The target was an IPExxxVDY family protein from Capnocytophaga.

Target sequence: MATVLKLIDILPCDYKLFAVHSALDDYRLAYFLNKTLQLQLAKENKKASLLDTFSGKYFSYYYWENPLLGTAWHCIGNKLLIEKEMHTLSLFESTTSLTYLIDKFKKVDYFLKIDTERRIDTTSLISKISEIPATTAYTIDTDTLNNKYKQIFQEC

Starting minibinder: ELTITLDELEELVIKSPAIRSVYVPDPDDPDAKPLKVSRAKAVAAVRKAKEAIAQGFTVVNAPAKGDEAGDDPHGRLVISAIDTTDGKVKIRI

The two are predicted to dock like this:
Amino acid sequence: MATVLKLIDILPCDYKLFAVHSALDDYRLAYFLNKTLQLQLAKENKKASLLDTFSGKYFSYYYWENPLLGTAWHCIGNKLLIEKEMHTLSLFESTTSLTYLIDKFKKVDYFLKIDTERRIDTTSLISKISEIPATTAYTIDTDTLNNKYKQIFQEC
Amino acid sequence: ELTITLDELEELVIKSPAIRSVYVPDPDDPDAKPLKVSRAKAVAAVRKAKEAIAQGFTVVNAPAKGDEAGDDPHGRLVISAIDTTDGKVKIRI
Repeated sequence: MATVLKLIDILPCDYKLFAVHSALDDYRLAYFLNKTLQLQLAKENKKASLLDTFSGKYFSYYYWENPLLGTAWHCIGNKLLIEKEMHTLSLFESTTSLTYLIDKFKKVDYFLKIDTERRIDTTSLISKISEIPATTAYTIDTDTLNNKYKQIFQEC
Repeated sequence: ELTITLDELEELVIKSPAIRSVYVPDPDDPDAKPLKVSRAKAVAAVRKAKEAIAQGFTVVNAPAKGDEAGDDPHGRLVISAIDTTDGKVKIRI
């Protein structure tokens, strides 16, 4: 009885997910994440899963892969501010609305996703993120996500 | 087409930034397009394959029959076959 594995079936799919509450804009948060955690997050444009089809705008996305460690880091904005001009009472008026990538988590500003087979000291990571101005973080149990939201984070 | 060890494949993917994507075919479904994975995921997969072989598993892969001219024709690495009998893997760049 030979025990045979296919390479495609052993591809790593594991990730850690964190909710980040931050008053910082995406580029400033990415700057501090890079500095504090020694990452090289860079802005990525036009990822299809991050398109808001109603507005035609993309949620923020910063990405860095580290082939040496076999890891990848994703910083994903949960909130998208949409401004619309409308005519009311003979005046131009600008209105704003807020669209969410994952509307179950309306209070979350950003998601931090780490694709890794390595152990993560989550307490230390959260403590370091909390050193960033106006920023806190906590883990999200990925087993509690419904299938719609799992698709956004899944890469297998 | 090159024949290299799994250790050499790991080093190649780590040290060759011109490789943007790694393609992994499904040996049981030759009509399926190879799965595209990132460099980081490819390194993790090679490490898992080496661990599995060290534990006595046989790890296999078979050449893709389909057209590999996908969305990104530049910087491609296709894992054509793995033969754990002599610790070699066939790749195409």

All structures and outcomes came from computation rather than from experimental measurement.

## Trial 1: Positions 48, 57, 58 and 60

K48→R + F57→L + T58→K + V60→R brought essentially no predicted change from the starting binder, which remained the template, the best design so far. R48 kept the salt bridge to target E117 and added contacts with target I10 and P12, while L57 lost target L5. Binder positions 58 and 60 retained their backbone hydrogen bonds to target T3, L5 and L7, as main-chain pairing often does when side chains change.

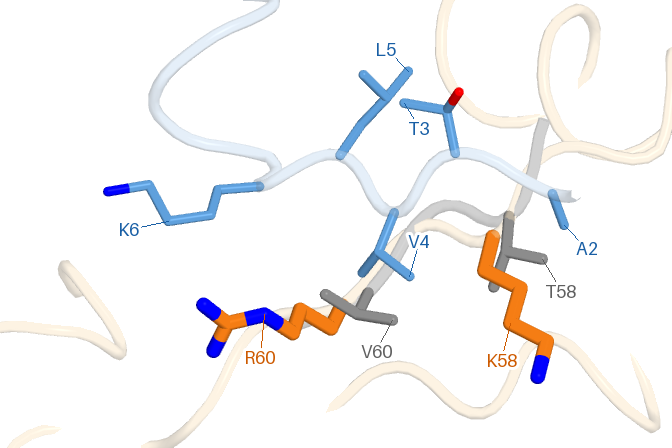
V60→R and T58→K beside target residues A2 to K6, with old side chains gray, new ones orange and target residues blue. The close-ups each come from a single predicted structure, whose polar contacts are dashed; only those that persist from model to model count as bonds in the text.

## Trial 2: Positions 38, 57, 58 and 59

According to the structural model, S38→E + F57→W + T58→R + V59→A greatly decreased binding. In the template, positions 57 to 59 lay along target T3 to L7, and S38 grazed target E65. The variant could not be placed reliably, so the cause remained uncertain.

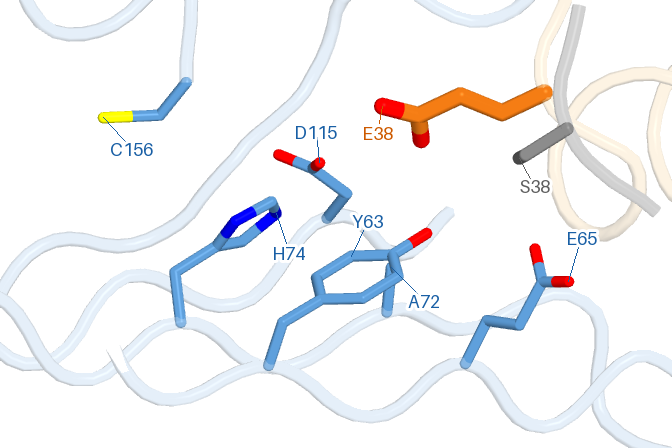
S38→E near target Y63, E65 and D115.

## Trial 3: Position 24

For V24→I, the model expected binding to rise. Valine, on the binder's second strand, had rested against target L7 and I8. Isoleucine kept both and also reached target L11, suggesting that one extra carbon covered this hydrophobic patch more fully. The variant became the template.

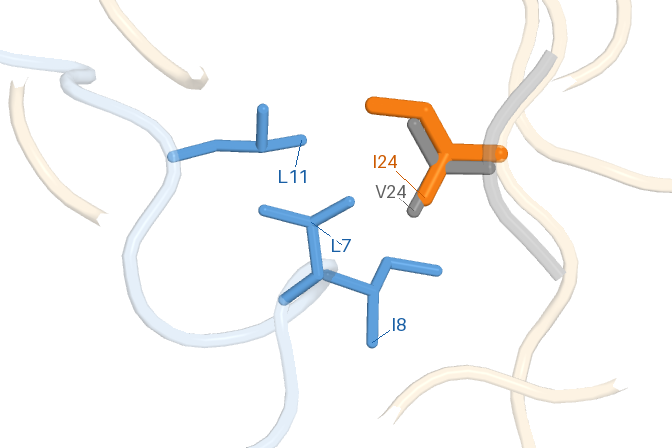
V24→I beside target L7, I8 and L11.

## Trial 4: Positions 28, 39, 49 and 59

D28→E + R39→Y + A49→Y + V59→L was a large predicted regression from the template. Binder A49 and V59 had both faced target L7 and I10, so enlarging them together may have caused crowding. With no trustworthy arrangement of the complex, this was only conjecture.

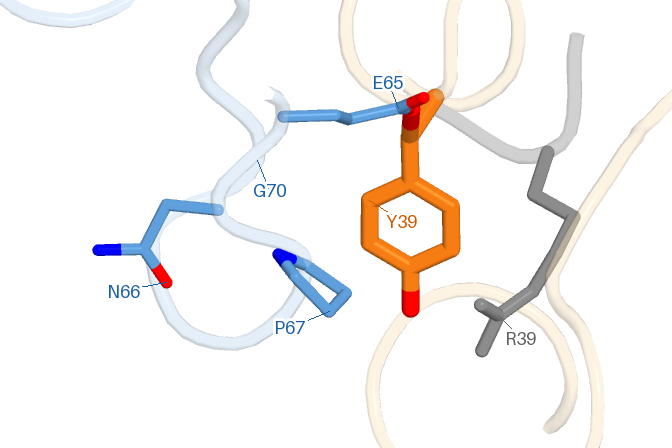
R39→Y near target E65, N66, P67 and G70.

## Trial 5: Position 61

In the model, N61→D decreased binding. This loop residue touched target L7 before and after, while binder K41 stopped resting on target P12. The contacts explained little, though a negative charge may have been costly beside a leucine.

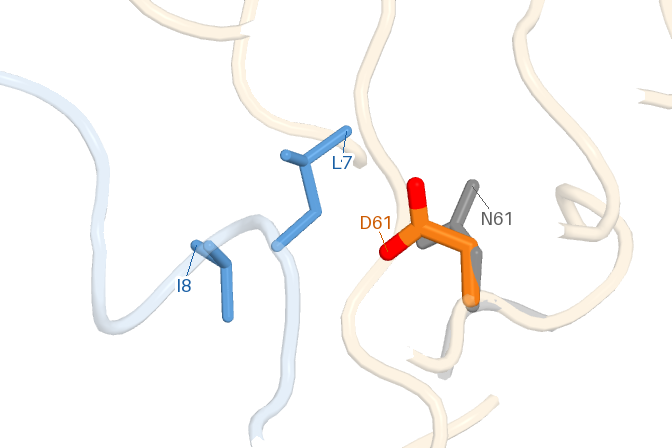
N61→D beside target L7 and I8.

## Trial 6: Positions 14, 24, 45 and 49

With I14→V + I24→L + A45→M + A49→L, binding was expected to fall. On the binder's second helix, M45 gained target L7, L11 and P12, and L49 gained target I10. However, L24 gave up nearly all of isoleucine's contacts, and binder D26 lost its salt bridge to target K6. These losses may have outweighed the gains.

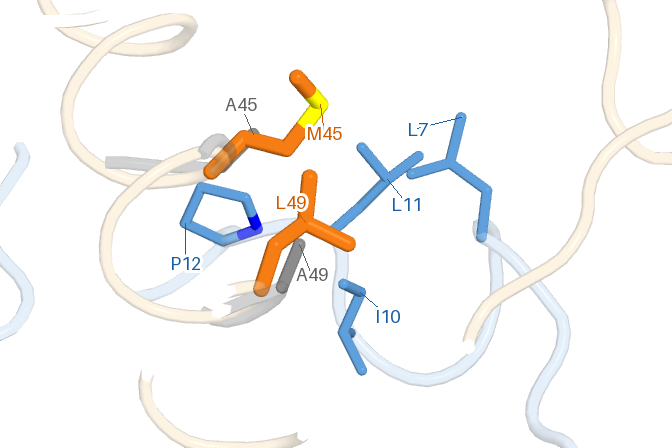
A45→M and A49→L with target L7, I10, L11 and P12.

## Trial 7: Positions 44, 45, 52 and 70

A44→R + A45→Y + A52→L + G70→L was a predicted improvement and became the template. R44 exchanged alanine's contact with target P12 for G70, T116, E117 and a salt bridge to D115. Y45 covered target L7, I8, I10 and L11 and hydrogen-bonded to the I8 backbone, while L52 reached target L5 and I10. Binder L70 made no lasting contact.

The larger helix side chains probably filled space the alanines had left, offsetting the lost salt bridge between binder K48 and target E117. No single mutation could be credited.

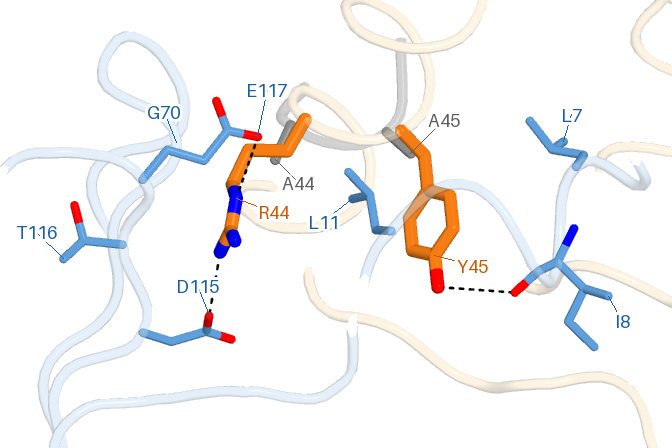
A44→R and A45→Y with target L7, I8, L11, D115 and E117.

## Trial 8: Positions 26, 35, 43 and 52

As modelled, D26→P + L35→M + V43→S + L52→F sharply decreased binding. P26 forfeited the salt bridge to target K6, and binder positions 24, 26 and 35 all lost contact with target I8. S43 traded nonpolar contact with target P67 for a hydrogen bond to its backbone, and F52 reached only leucine's existing partners. Loosening around target K6 and I8 was a plausible cause.

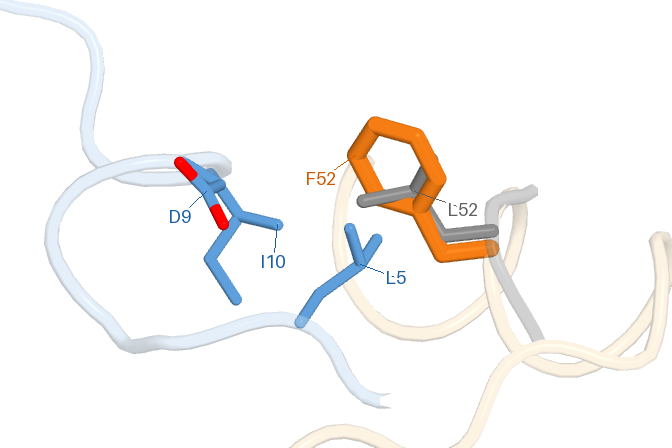
L52→F near target L5, D9 and I10.

## Trial 9: Positions 28, 39, 45 and 60

For D28→P + R39→I + Y45→A + V60→R, predicted binding fell. A45 merely skimmed the hydrophobic patch that tyrosine had covered, P28 left target K6, and R60 kept only its backbone pairing with target L5. I39 still met target E65 and P67. Since V60→R had been tolerated in trial 1, removal of the tyrosine was a likelier contributor, though it was not tested alone.

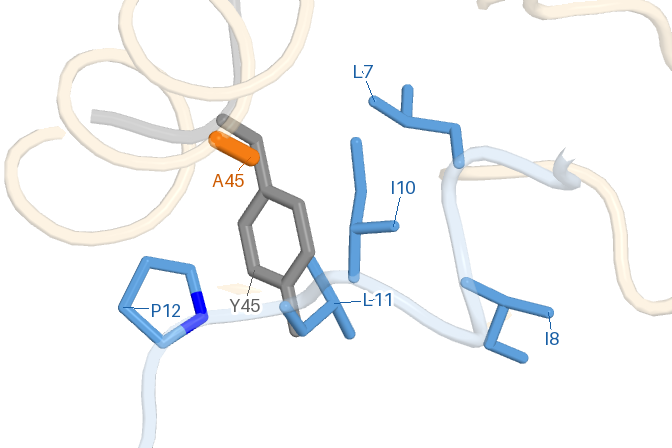
Y45→A beside target L7, I8, I10, L11 and P12.

## Trial 10: Position 39

R39→E was a computed regression from the template. Glutamate, at the start of the binder's second helix, preserved the backbone hydrogen bond to target E65 and the contact with target P67. It also set a negative charge near that of E65, making repulsion the likely explanation.

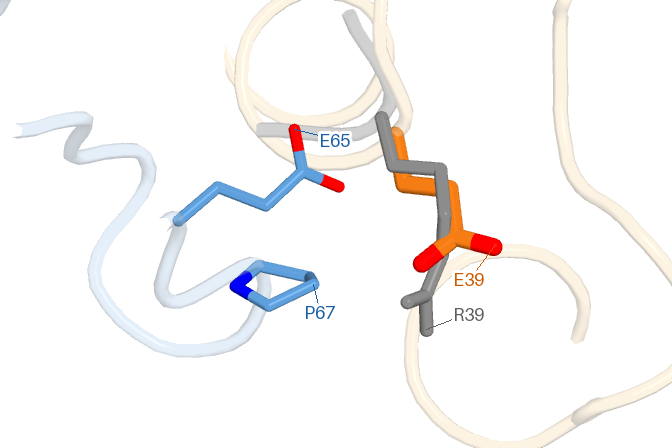
R39→E beside target E65 and P67.

## Trial 11: Positions 26, 40, 45 and 60

According to the model, D26→F + A40→K + Y45→V + V60→F greatly decreased binding. No dependable bound structure emerged. Judging from the template, the mutations removed a salt bridge to target K6, put a long side chain where alanine had fitted against target G70 and T71, and shrank the cover over the hydrophobic patch. Any of these could have mattered.

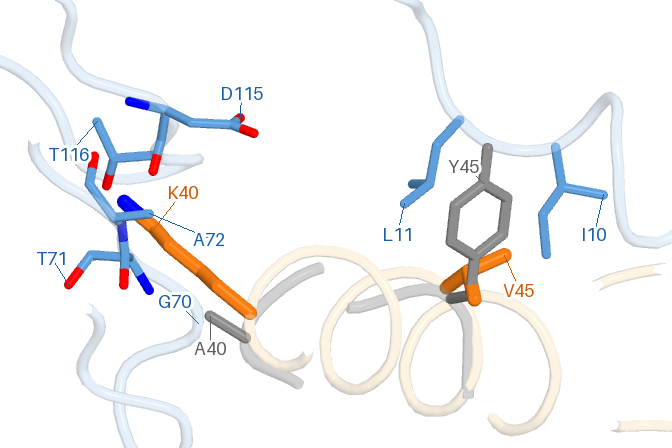
Y45→V and A40→K, laid onto the template's pose, near target I10, L11, G70 and T71.

## Trial 12: Positions 41, 43, 52 and 79

For K41→I + V43→A + L52→P + I79→L, the model expected binding to fall steeply. Binder K41 had paired with target D115, V43 had touched target P67, and L52 had met target L5 and I10. The new complex was too uncertain to interpret, although proline may have disturbed the helix carrying all three.

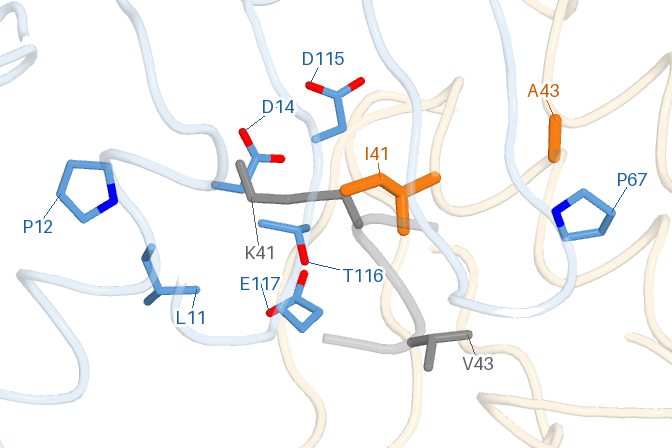
K41→I and V43→A near target L11, P12, P67 and D115.

## Trial 13: Positions 27, 39, 44 and 58

P27→A + R39→P + R44→E + T58→L was a large predicted step down from the template. P39 lost target E65 and P67, and neighbouring binder A40 lost target E65 and G70. E44 gave up arginine's salt bridge and approached the like-charged target E117, probably a poor match. A27 and L58 kept their earlier contacts, with L58 adding target A2.

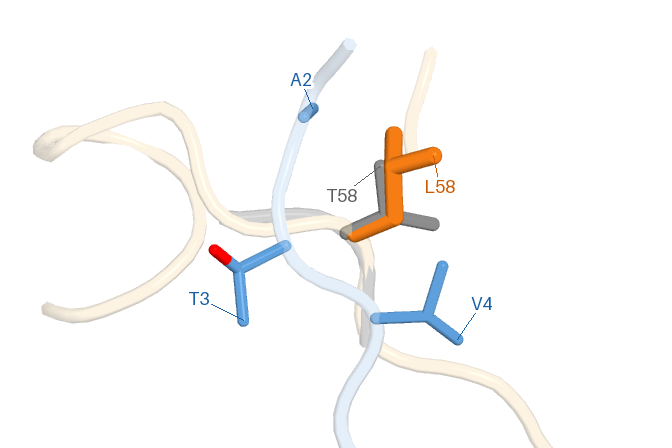
T58→L beside target A2, T3 and V4, with the old binder laid onto the new pose.

## Trial 14: Positions 13, 36, 38 and 61

In the structural model, V13→L + K36→R + S38→N + N61→S increased binding, giving a new template. N38 hydrogen-bonded to target Y63, which serine had scarcely reached, and binder R20 gained a salt bridge to target E44. These polar gains may have outweighed R36's proximity to the positive target K47 and the loss of binder Y45's hydrogen bond. L13 and S61 made much the same contacts as their predecessors.

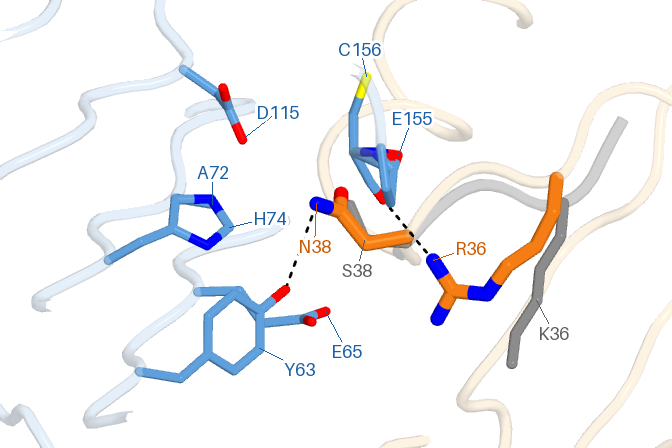
S38→N and K36→R near target Y63, E65, E155 and C156.

## Trial 15: Position 28

For D28→N, binding was expected to hold, and the template was retained. Aspartate in this binder loop had formed a salt bridge with target K6, which asparagine only brushed. That bridge appeared dispensable, perhaps because binder D26 also paired with the lysine.

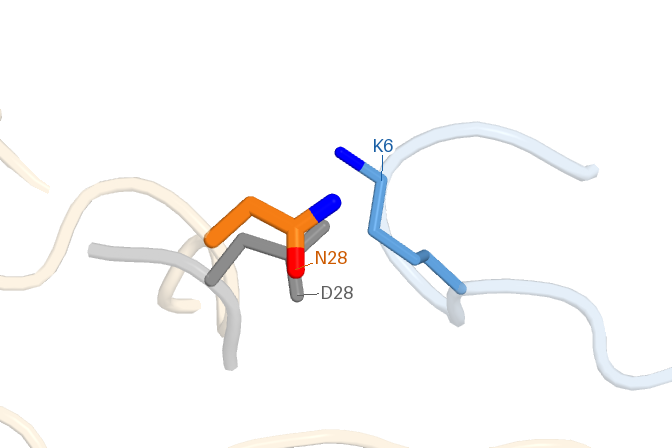
D28→N beside target K6.

## Trial 16: Positions 27, 28, 38 and 44

P27→Y + D28→Q + N38→A + R44→K was a large regression in predicted binding. A38 lost the hydrogen bond to target Y63, and K44, though still positive, exchanged the salt bridge now made with target E117 for a hydrogen bond to the target G70 backbone. Y27 and Q28 engaged target K6 less fully. Trial 15 argued against blaming the lost charge at position 28 alone.

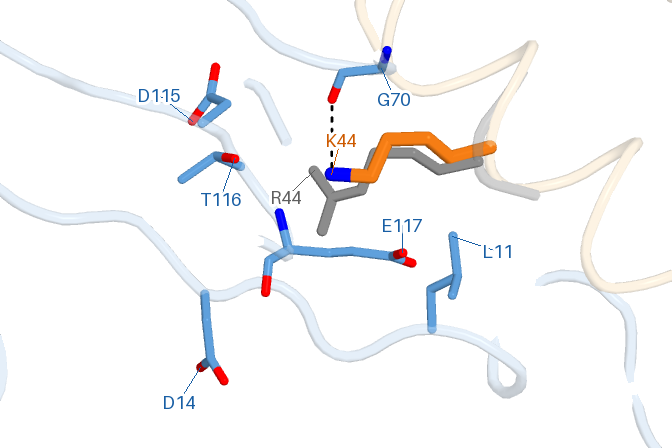
R44→K near target G70, D115, T116 and E117.

## Trial 17: Positions 28, 45, 49 and 57

According to the model, D28→W + Y45→V + A49→E + F57→T greatly decreased binding. V45 no longer reached target L7 and I8, and E49 brought a charge to the edge of that hydrophobic patch. Both salt bridges to target K6 disappeared, while T57 kept target T3 and L5. The losses probably acted together.

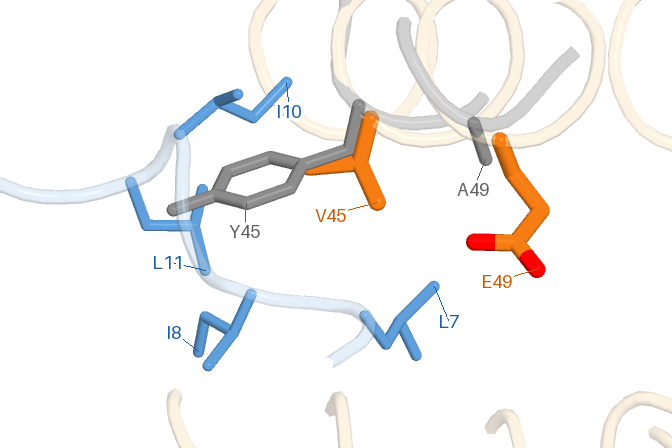
Y45→V and A49→E with target L7, I8, I10 and L11.

## The final design

The best design came from trial 14 and carried V13→L + V24→I + K36→R + S38→N + A44→R + A45→Y + A52→L + N61→S + G70→L. It was predicted to bind far better than the start, with a confidently modelled interface.

Final sequence: ELTITLDELEELLIKSPAIRSVYIPDPDDPDAKPLRVNRAKAVRYVRKAKELIAQGFTVVSAPAKGDEALDDPHGRLVISAIDTTDGKVKIRI

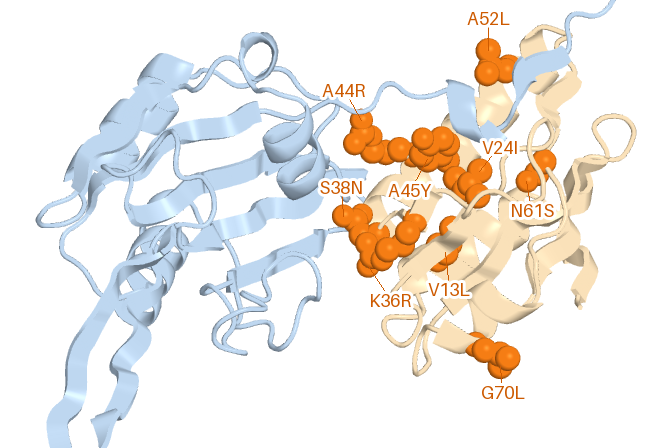
The final complex, with the target pale blue, the binder pale orange and side chains that differ from the start as orange spheres.

The predictions favored broad hydrophobic coverage of target L5, L7, I8, I10 and L11, supplied by binder I24, Y45 and L52, alongside backbone pairing through binder positions 58 and 60. Around this core, they favored arginine at 44 facing target D115 and E117, asparagine at 38 reaching target Y63, a small residue at 40, and aspartate at 26 beside target K6. Among these preferences, only isoleucine at 24 was isolated by a single mutation.

The predictions disfavored acidic residues at binder positions 39 and 61, each tested alone. Combinations that shrank Y45, replaced R44 or D26, or introduced proline into the second helix also fared worse, whereas the charge at position 28 could be given up at little predicted cost.